Mutational analysis of a nanobody against a Thalassospira HPt domain-containing protein

Target, an HPt domain-containing protein from Thalassospira: MTLLNDAQKADLKSKLKKLQDDYAKSIPEKLTEISTSWEQYVNRQDDASIHHLINCTHKLAGTAKTYGFAEIGTLASNAEDELIALHEQTPSDREISASSQAIERLVKYR

Starting nanobody (the binder), numbered sequentially along its chain: EVQLVESGGGLVQAGGSLRLSCVASGIISDLDAMAWYRQPPGNERDWVATIHKDRIRYADSVKGRFTVSRDNAKNTLYLQMNSLEPEDTATYYCWDYYEPIWGQGTLVTVSS

The predicted pose of the binder on its target:
Amino acid sequence: MTLLNDAQKADLKSKLKKLQDDYAKSIPEKLTEISTSWEQYVNRQDDASIHHLINCTHKLAGTAKTYGFAEIGTLASNAEDELIALHEQTPSDREISASSQAIERLVKYR
Amino acid sequence: EVQLVESGGGLVQAGGSLRLSCVASGIISDLDAMAWYRQPPGNERDWVATIHKDRIRYADSVKGRFTVSRDNAKNTLYLQMNSLEPEDTATYYCWDYYEPIWGQGTLVTVSS
């Protein structure tokens, strides 16, 4: 408080709001990329698709928390956990289903 | 560019112990999502353990005998291997889930 006057505090809040609004506008594209990559993985089960998914969900989890979108950040973190587990061993139908559910919850975030 | 360098392998008698190290070098590494894999001679690479944030998972075949730890100040991931068995003979690799690279590996040979 004492280091900033009221006008400086208002300016900082306005700049933060703008950053949060811009971030929110980018979320649909990030979710589309994740959904598309999941479809690719289901069809191919290749290392490139799973590594891309892990990176996409990881980045979304971190940036969402940073910009104050805690719920989508948690959903992205849960999806990342499931995707890493898929890479550890040959995935079972149960593991694929768990990852599909985590991805669906994330990409349908509202 | 990130590089992973494994070390600490060698010849050990059954029942013995070894500690493997994986040093990550390059622009970025916080060892946030890392794994140990192993490739027995003439076989496919098998998952050993994963560390992700503060969670550690182990393959059933090593659970209770192997321990993963990390030292972020040294940018190093460790695999402490106790009660080694001949079936643990393999080249051991570390793996970074965010940078899809493999290291050179370190050979562990467990004799009867």

Nothing here was measured: all structures and binding effects are computational predictions.

Round 1. The starting binder receives Arg57His in CDR2 and Tyr98His in CDR3. Arg57 forms a salt bridge with target Glu88, while Tyr98 packs against target Ile54 and His58, hydrogen-bonds to His58 and Glu80, and reaches Asn55 through its backbone. The variant is predicted to be strongly affinity-lowering, and the starting design remains the running best. No reliable complex emerges. Histidine, shorter than either residue and mostly uncharged, probably reaches the glutamates poorly.

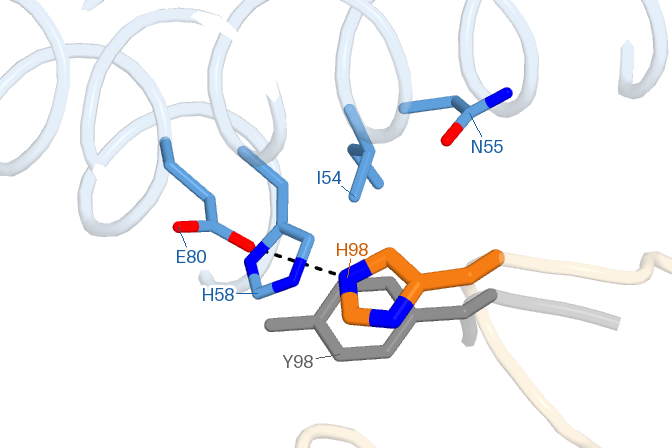
Tyr98His beside target Ile54, Asn55, His58 and Glu80, with the old side chain gray, the new one orange and target residues blue. In every panel, a dashed line is a polar contact in that particular model; the text counts only contacts that most of the models share.

Round 2. Asp32Gln in CDR1 joins Thr50Ile and Arg57Ala in CDR2 and Tyr97Leu in CDR3. Asp32 only grazes target His58, Thr50 and Arg57 both bond to target Glu88, and Tyr97 rests on target Ile54, Ile84 and His87. Predicted engagement falls far below the running best, and the mutations are dropped. The binder cannot be placed with confidence, plausibly because Glu88 loses two polar partners while position 97 loses its ring.

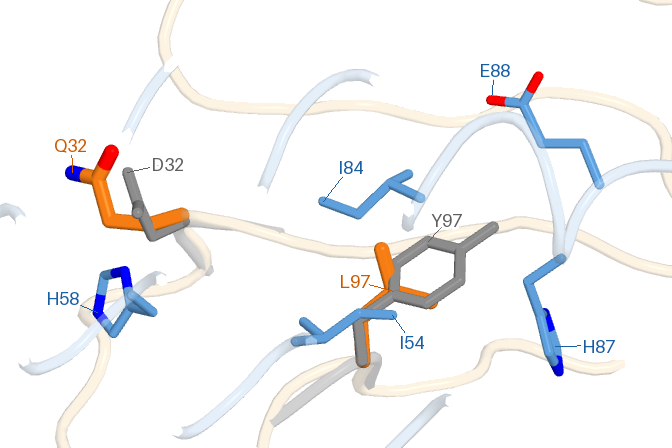
Tyr97Leu and Asp32Gln, overlaid on the earlier pose, near target Ile54, His58, Ile84 and His87.

Round 3. Asp32Tyr, Thr50Ser, Lys53Arg and Tyr97Leu revisit three of those sites and add Lys53 in CDR2, which hydrogen-bonds to target Ser77. In brief, the prediction is much worse, so the starting design stays. The binding mode is again uncertain. Serine keeps a hydroxyl and arginine a charge, which casts suspicion on the recurring Tyr97Leu, although it is never tested alone.

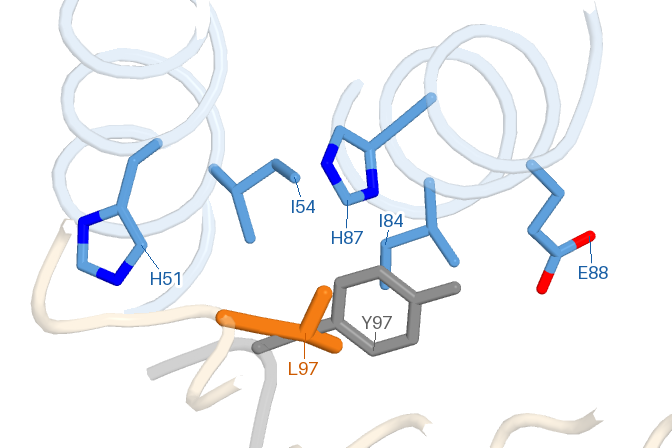
Tyr97Leu among target His51, Ile54, Ile84 and His87.

Round 4. His52Tyr alters a CDR2 residue that hydrogen-bonds to target Asp81 and packs against Ile84; Pro100Gly alters a CDR3 residue lying against target His51. Computationally, this binder compares favorably with the running best and replaces it. Tyr52 hydrogen-bonds to both Glu80 and Asp81 and packs against these and Ile84. The Gly100 and Tyr97 backbones bond to His51, and framework Trp102 gains contact with target Asp47 and His87. Tyrosine's longer reach appears to suit the acidic pair, and removing proline may free the loop, but their contributions cannot be separated.

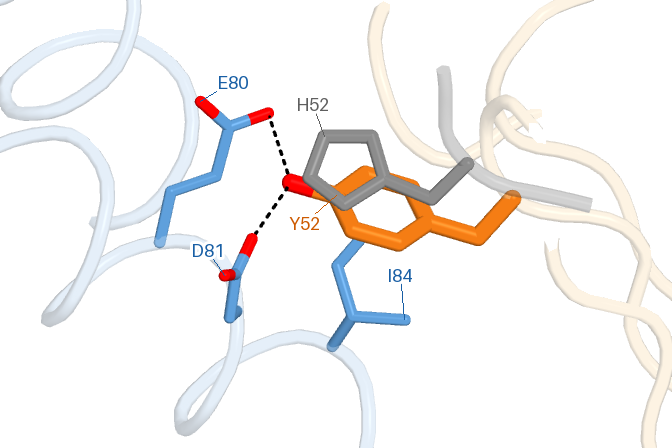
His52Tyr beside target Glu80, Asp81 and Ile84.

Round 5. Met34Leu, Arg57Lys, Tyr97Phe and Gly100Leu are added. Met34 in CDR1 has no lasting target contact, Arg57 pairs with target Glu88, Tyr97 covers target Ile54, Ile84 and His87, and the backbones at 97 and 100 bond to target His51. The variant is predicted to be affinity-enhancing, and all four mutations enter the running best. Leu34 stays off the interface, and Lys57 merely packs against Glu88. Phe97 packs against His51 as well as the previous three residues, and Leu100 lies against target Asn55. Framework Tyr37 gains a hydrogen bond to His51, and Thr50 one to His87. Closer nonpolar packing may outweigh the lost backbone bonds, though no single mutation can be credited.

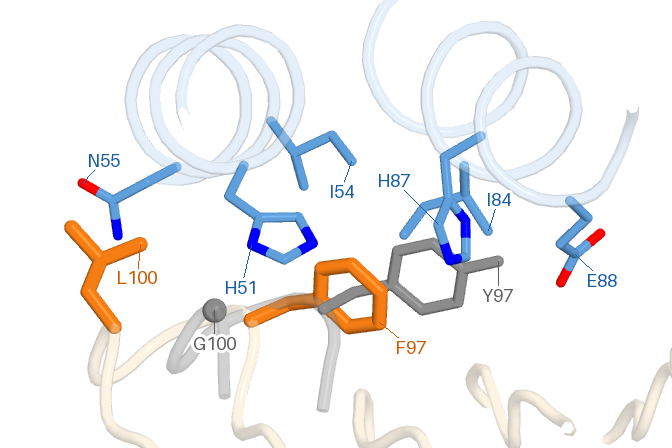
Tyr97Phe and Gly100Leu against target His51, Ile54, Asn55, Ile84 and His87.

Round 6. Thr50Asp, Arg55Gln, Phe97Trp and Tyr98Ile are combined. In the running best, Thr50 touches target His87 and Glu88, Arg55 of CDR2 forms the salt bridge with Glu88, Phe97 covers the patch around target Ile54, and Tyr98 bonds to target His58 and Glu80. Modelled engagement is greatly reduced, and none is kept. No dependable pose is found. Adding a carboxylate near Glu88 while removing its positive partner is probably unfavorable, and isoleucine cannot make tyrosine's side-chain hydrogen bonds.

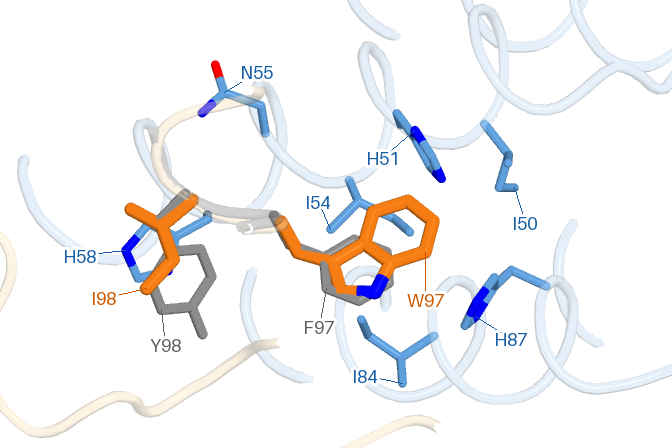
Tyr98Ile and Phe97Trp, overlaid on the earlier pose, near target His51, Ile54, His58 and His87.

Round 7. Tyr52Val and Tyr98Phe replace the two binder tyrosines that hydrogen-bond to target Glu80. The predicted verdict is far worse, leaving the round 5 design in place. The complex is poorly defined. Neither replacement has a hydroxyl, so the buried face of this carboxylate may be left without partners; valine also offers much less surface to target Ile84.

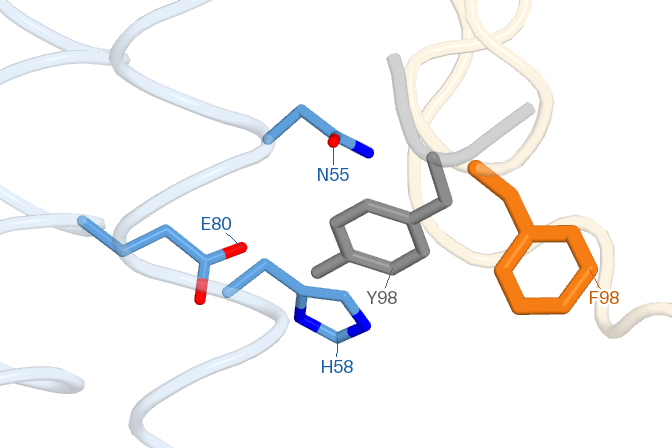
Tyr98Phe, overlaid on the earlier pose, beside target Asn55, His58 and Glu80.

Round 8. Thr50Ile, Arg55Lys, Tyr98Phe and Leu100Trp change the binder's contacts with target His87, Glu88, the His58 and Glu80 pair, and Asn55, respectively. Computationally, the variant binds far less favorably than the running best and is set aside. Its placement is unresolved. Two hydrogen-bonding hydroxyls disappear, and tryptophan may be too bulky beside the target helix.

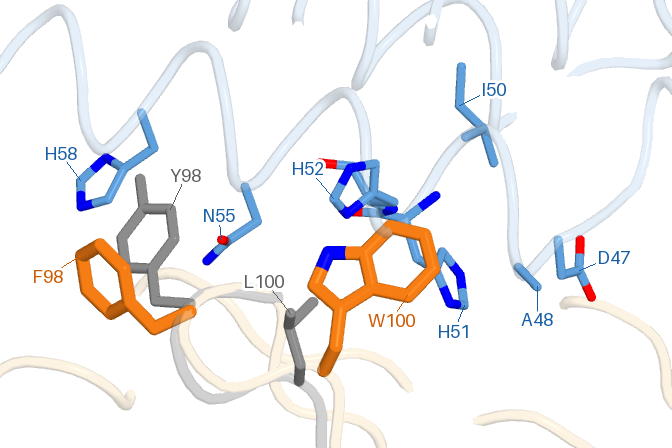
Tyr98Phe and Leu100Trp, overlaid on the earlier pose, near target His51, Asn55 and His58.

Round 9. Thr50Ile, Tyr52Phe, Arg55Gly and Tyr98Leu replace residues that bond to target His87, Asp81, Glu88 and His58, respectively, with both tyrosines also reaching Glu80. The set is predicted to lower affinity sharply and is discarded. No credible arrangement emerges, probably because four polar side chains give way to residues that cannot satisfy this acidic, histidine-rich surface.

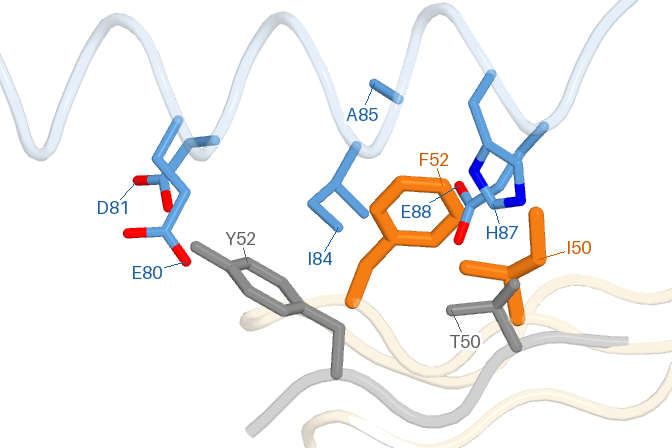
Tyr52Phe and Thr50Ile, overlaid on the earlier pose, near target Glu80, Asp81, His87 and Glu88.

Round 10. Leu31Met in CDR1 and Glu99Asp in CDR3, at sites without persistent target contact, accompany the reversions Lys57Arg and Leu100Gly, at sites touching target Glu88 and Asn55. Predicted engagement is reduced, and the running best is unchanged. Met31 remains clear of the target and Asp99 brushes His51. Arg57 regains its salt bridge and Gly100 its backbone bond to His51, but the binder shifts, breaking the bonds from Tyr37 to His51 and from Thr50 to His87. The overall seating seems to matter more than the recovered salt bridge.

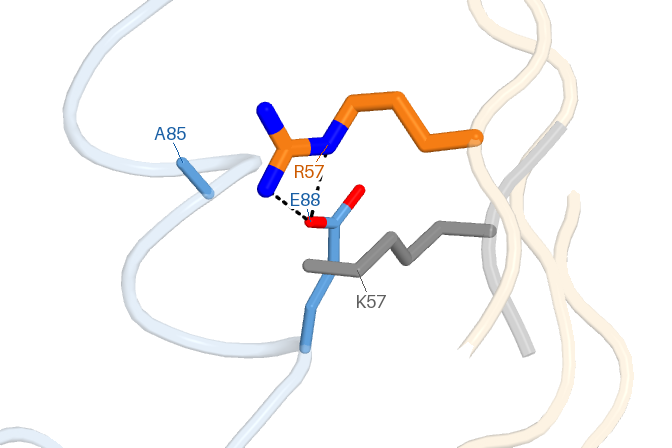
Lys57Arg beside target Ala85 and Glu88.

Round 11. Phe97Asn and Leu100Met alter the ring spanning target His51, Ile54, Ile84 and His87 and the side chain against target Asn55. Summed up, the prediction is much worse, and neither is retained. Met100 still touches Asn55, but Asn97 packs only against Ile54. Binder Thr50 loses its bond to His87, and Trp102 its contact with His51. The likeliest cause is that a small polar amide cannot cover the patch as a ring does.

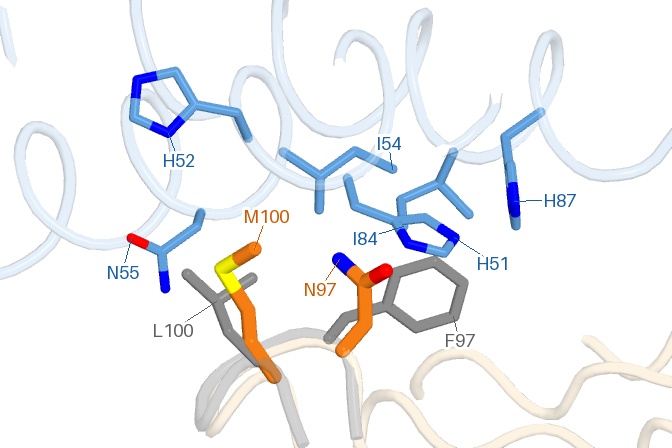
Phe97Asn and Leu100Met near target His51, Ile54, Asn55, Ile84 and His87.

Round 12. Lys53His, Lys57Arg, Phe97Tyr and Leu100Ala are introduced. Lys53 currently forms a salt bridge with target Asp81, Lys57 lies against target Glu88, Phe97 spans its four-residue patch, and Leu100 meets target Asn55. The computed binding compares very unfavorably with the running best, which stands. Arg57 bridges both Asp81 and Glu88, but His53 disengages, Tyr97 packs only against Ile84 and His87, and Ala100 touches His51 instead of Asn55. Tyr37 and Thr50 change partners much as in round 10. Weaker CDR3 packing may contribute, although tyrosine at 97 does reach Ile54 in earlier designs.

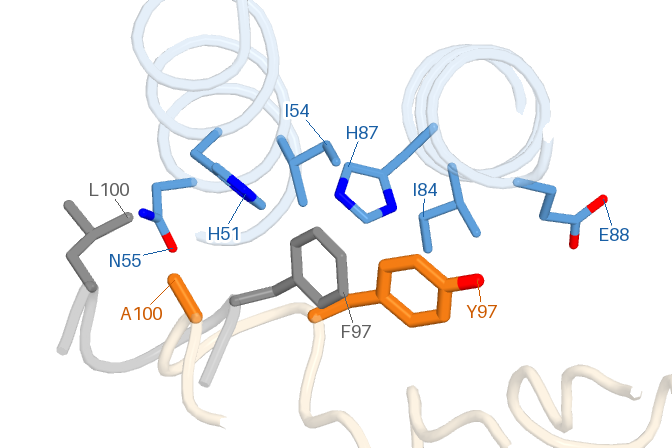
Phe97Tyr and Leu100Ala near target His51, Ile54, Asn55, Ile84 and His87.

Round 13. Thr50Ile and Leu100Val place branched nonpolar residues where the binder hydrogen-bonds to target His87 and packs against target Asn55. The pair is predicted to be strongly affinity-lowering and is not carried forward. The model settles on no clear pose. Isoleucine cannot make threonine's hydrogen bond, and valine may fall short of Asn55; either could be responsible.

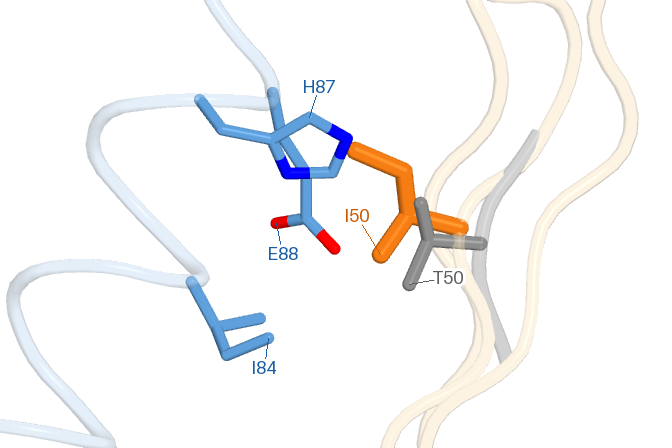
Thr50Ile, overlaid on the earlier pose, beside target Ile84, His87 and Glu88.

Round 14. Tyr52Phe and Arg55Gly change the partners of target Glu80, Asp81 and Glu88, while Phe97Trp and Leu100Thr change the CDR3 packing around target Ile54 and Asn55. Expected engagement drops steeply, so the running best is kept. The docking is indeterminate. Three carboxylates each lose a polar partner, and the larger ring at 97 may not fit.

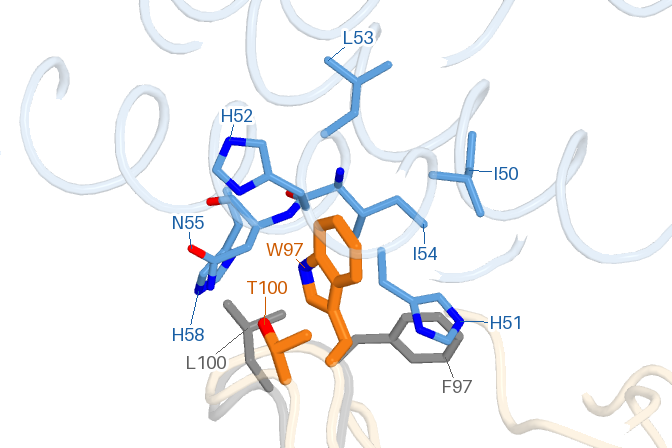
Phe97Trp and Leu100Thr, overlaid on the earlier pose, near target His51, Ile54 and Asn55.

Round 15. Thr50Phe, Tyr52Ser, Arg55Tyr and Phe97Pro replace residues that together contact target His51, Ile54, Glu80, Asp81, Ile84, His87 and Glu88. The prediction, in short, is far worse, and the variant is abandoned. The binder adopts a different pose: Phe50 packs against His51 and Ile54, Tyr55 against Ile84, His87 and Glu88, and Pro97 against His51 and Asn55, while Ser52 has no lasting contact. The new rings occupy the old Phe97 patch, apparently without compensating for the lost bonds to the acidic residues.

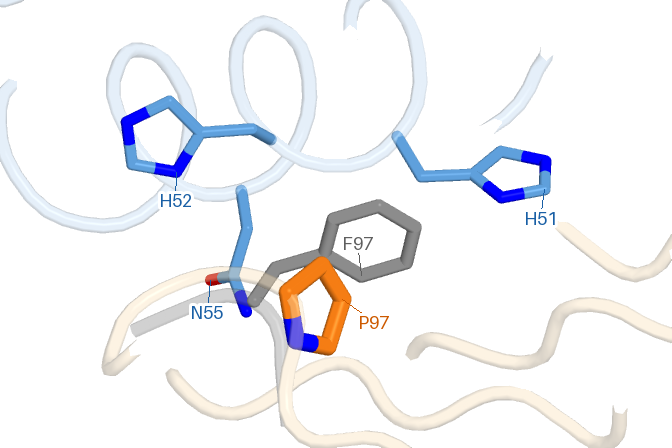
Phe97Pro near target His51, His52 and Asn55, with the old binder overlaid on the new pose.

Round 16. Tyr52Arg and Tyr98Trp again alter the tyrosines flanking target Glu80, which also bond to target Asp81 and His58, respectively. Computationally, this binder falls far behind the running best and is dropped. No trustworthy complex results. Arginine complements the acidic pair in charge and tryptophan remains aromatic, which suggests that at least one site depends on tyrosine's particular shape and hydroxyl position.

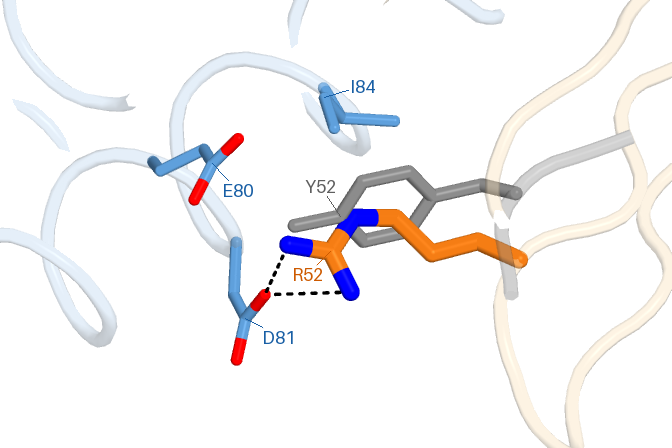
Tyr52Arg beside target Glu80, Asp81 and Ile84.

Round 17. Thr50Ser, Tyr52Val, Arg55Asn and Tyr98Arg affect the bonds to target His87, Asp81, Glu88, His58 and Glu80. The variant is classed as greatly affinity-lowering in the predictions, and nothing is adopted. Its orientation is uncertain. Three side chains shrink, and a flexible arginine at 98 is probably a poor substitute for a ring packed against His58.

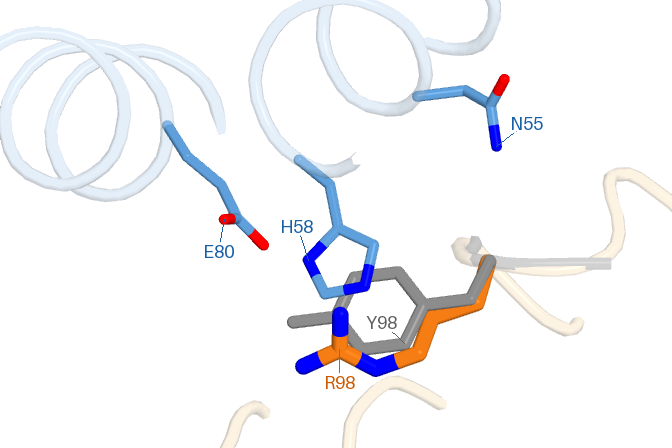
Tyr98Arg, overlaid on the earlier pose, beside target Asn55, His58 and Glu80.

Round 18. Arg55Lys and Leu100Ile are conservative mutations at the salt bridge with target Glu88 and the contact with target Asn55. Predicted engagement is much reduced, and the running best stays. Lys55 makes no lasting contact, and Ile100 turns to target His51, packing against it and bonding through its backbone. The binder shifts, and Tyr37 and Thr50 switch partners as in round 10. Arginine's reach, leucine's shape or both appear to maintain the preferred seating.

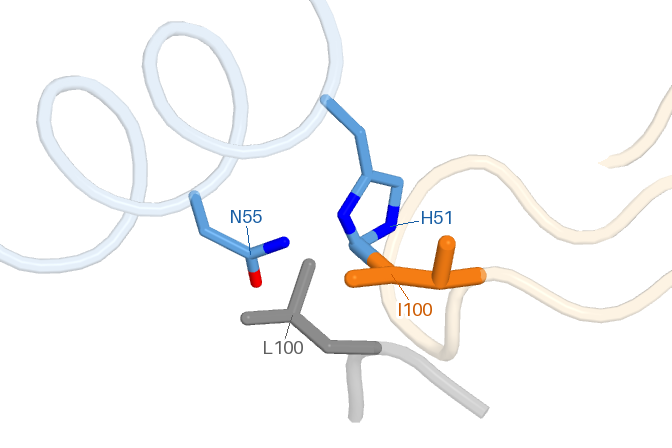
Leu100Ile beside target His51 and Asn55.

The best design overall comes from round 5 and differs from the start by Met34Leu, His52Tyr, Arg57Lys, Tyr97Phe and Pro100Leu. It is predicted to bind far better than the starting nanobody, with a confidently modelled interface.

Final nanobody: EVQLVESGGGLVQAGGSLRLSCVASGIISDLDALAWYRQPPGNERDWVATIYKDRIKYADSVKGRFTVSRDNAKNTLYLQMNSLEPEDTATYYCWDFYELIWGQGTLVTVSS

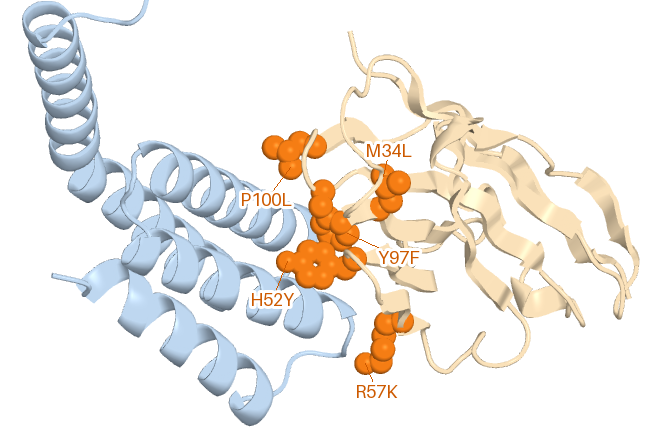
The whole final complex, with the target pale blue, the binder pale orange and side chains that differ from the start as orange spheres.

Because mutations always come in groups, the preferences at individual positions are inferences. The predictions favor tyrosines at binder positions 52 and 98, which share target Glu80 and also bond to Asp81 and His58, respectively. They favor phenylalanine at 97, over target His51, Ile54, Ile84 and His87, and leucine at 100, against Asn55. The target's acidic edge is best met by Lys53 at Asp81 and Arg55 at Glu88, with lysine sufficient at 57. Binder Thr50 supplies a small hydroxyl-bearing side chain for His87, while Tyr37, Trp47, Trp95 and Trp102 surround the target's His51 and His87. The predictions disfavor stripping polar partners from the carboxylates, losing the ring at 97, placing nonpolar or acidic residues at 50, and regaining a salt bridge at the cost of the overall fit.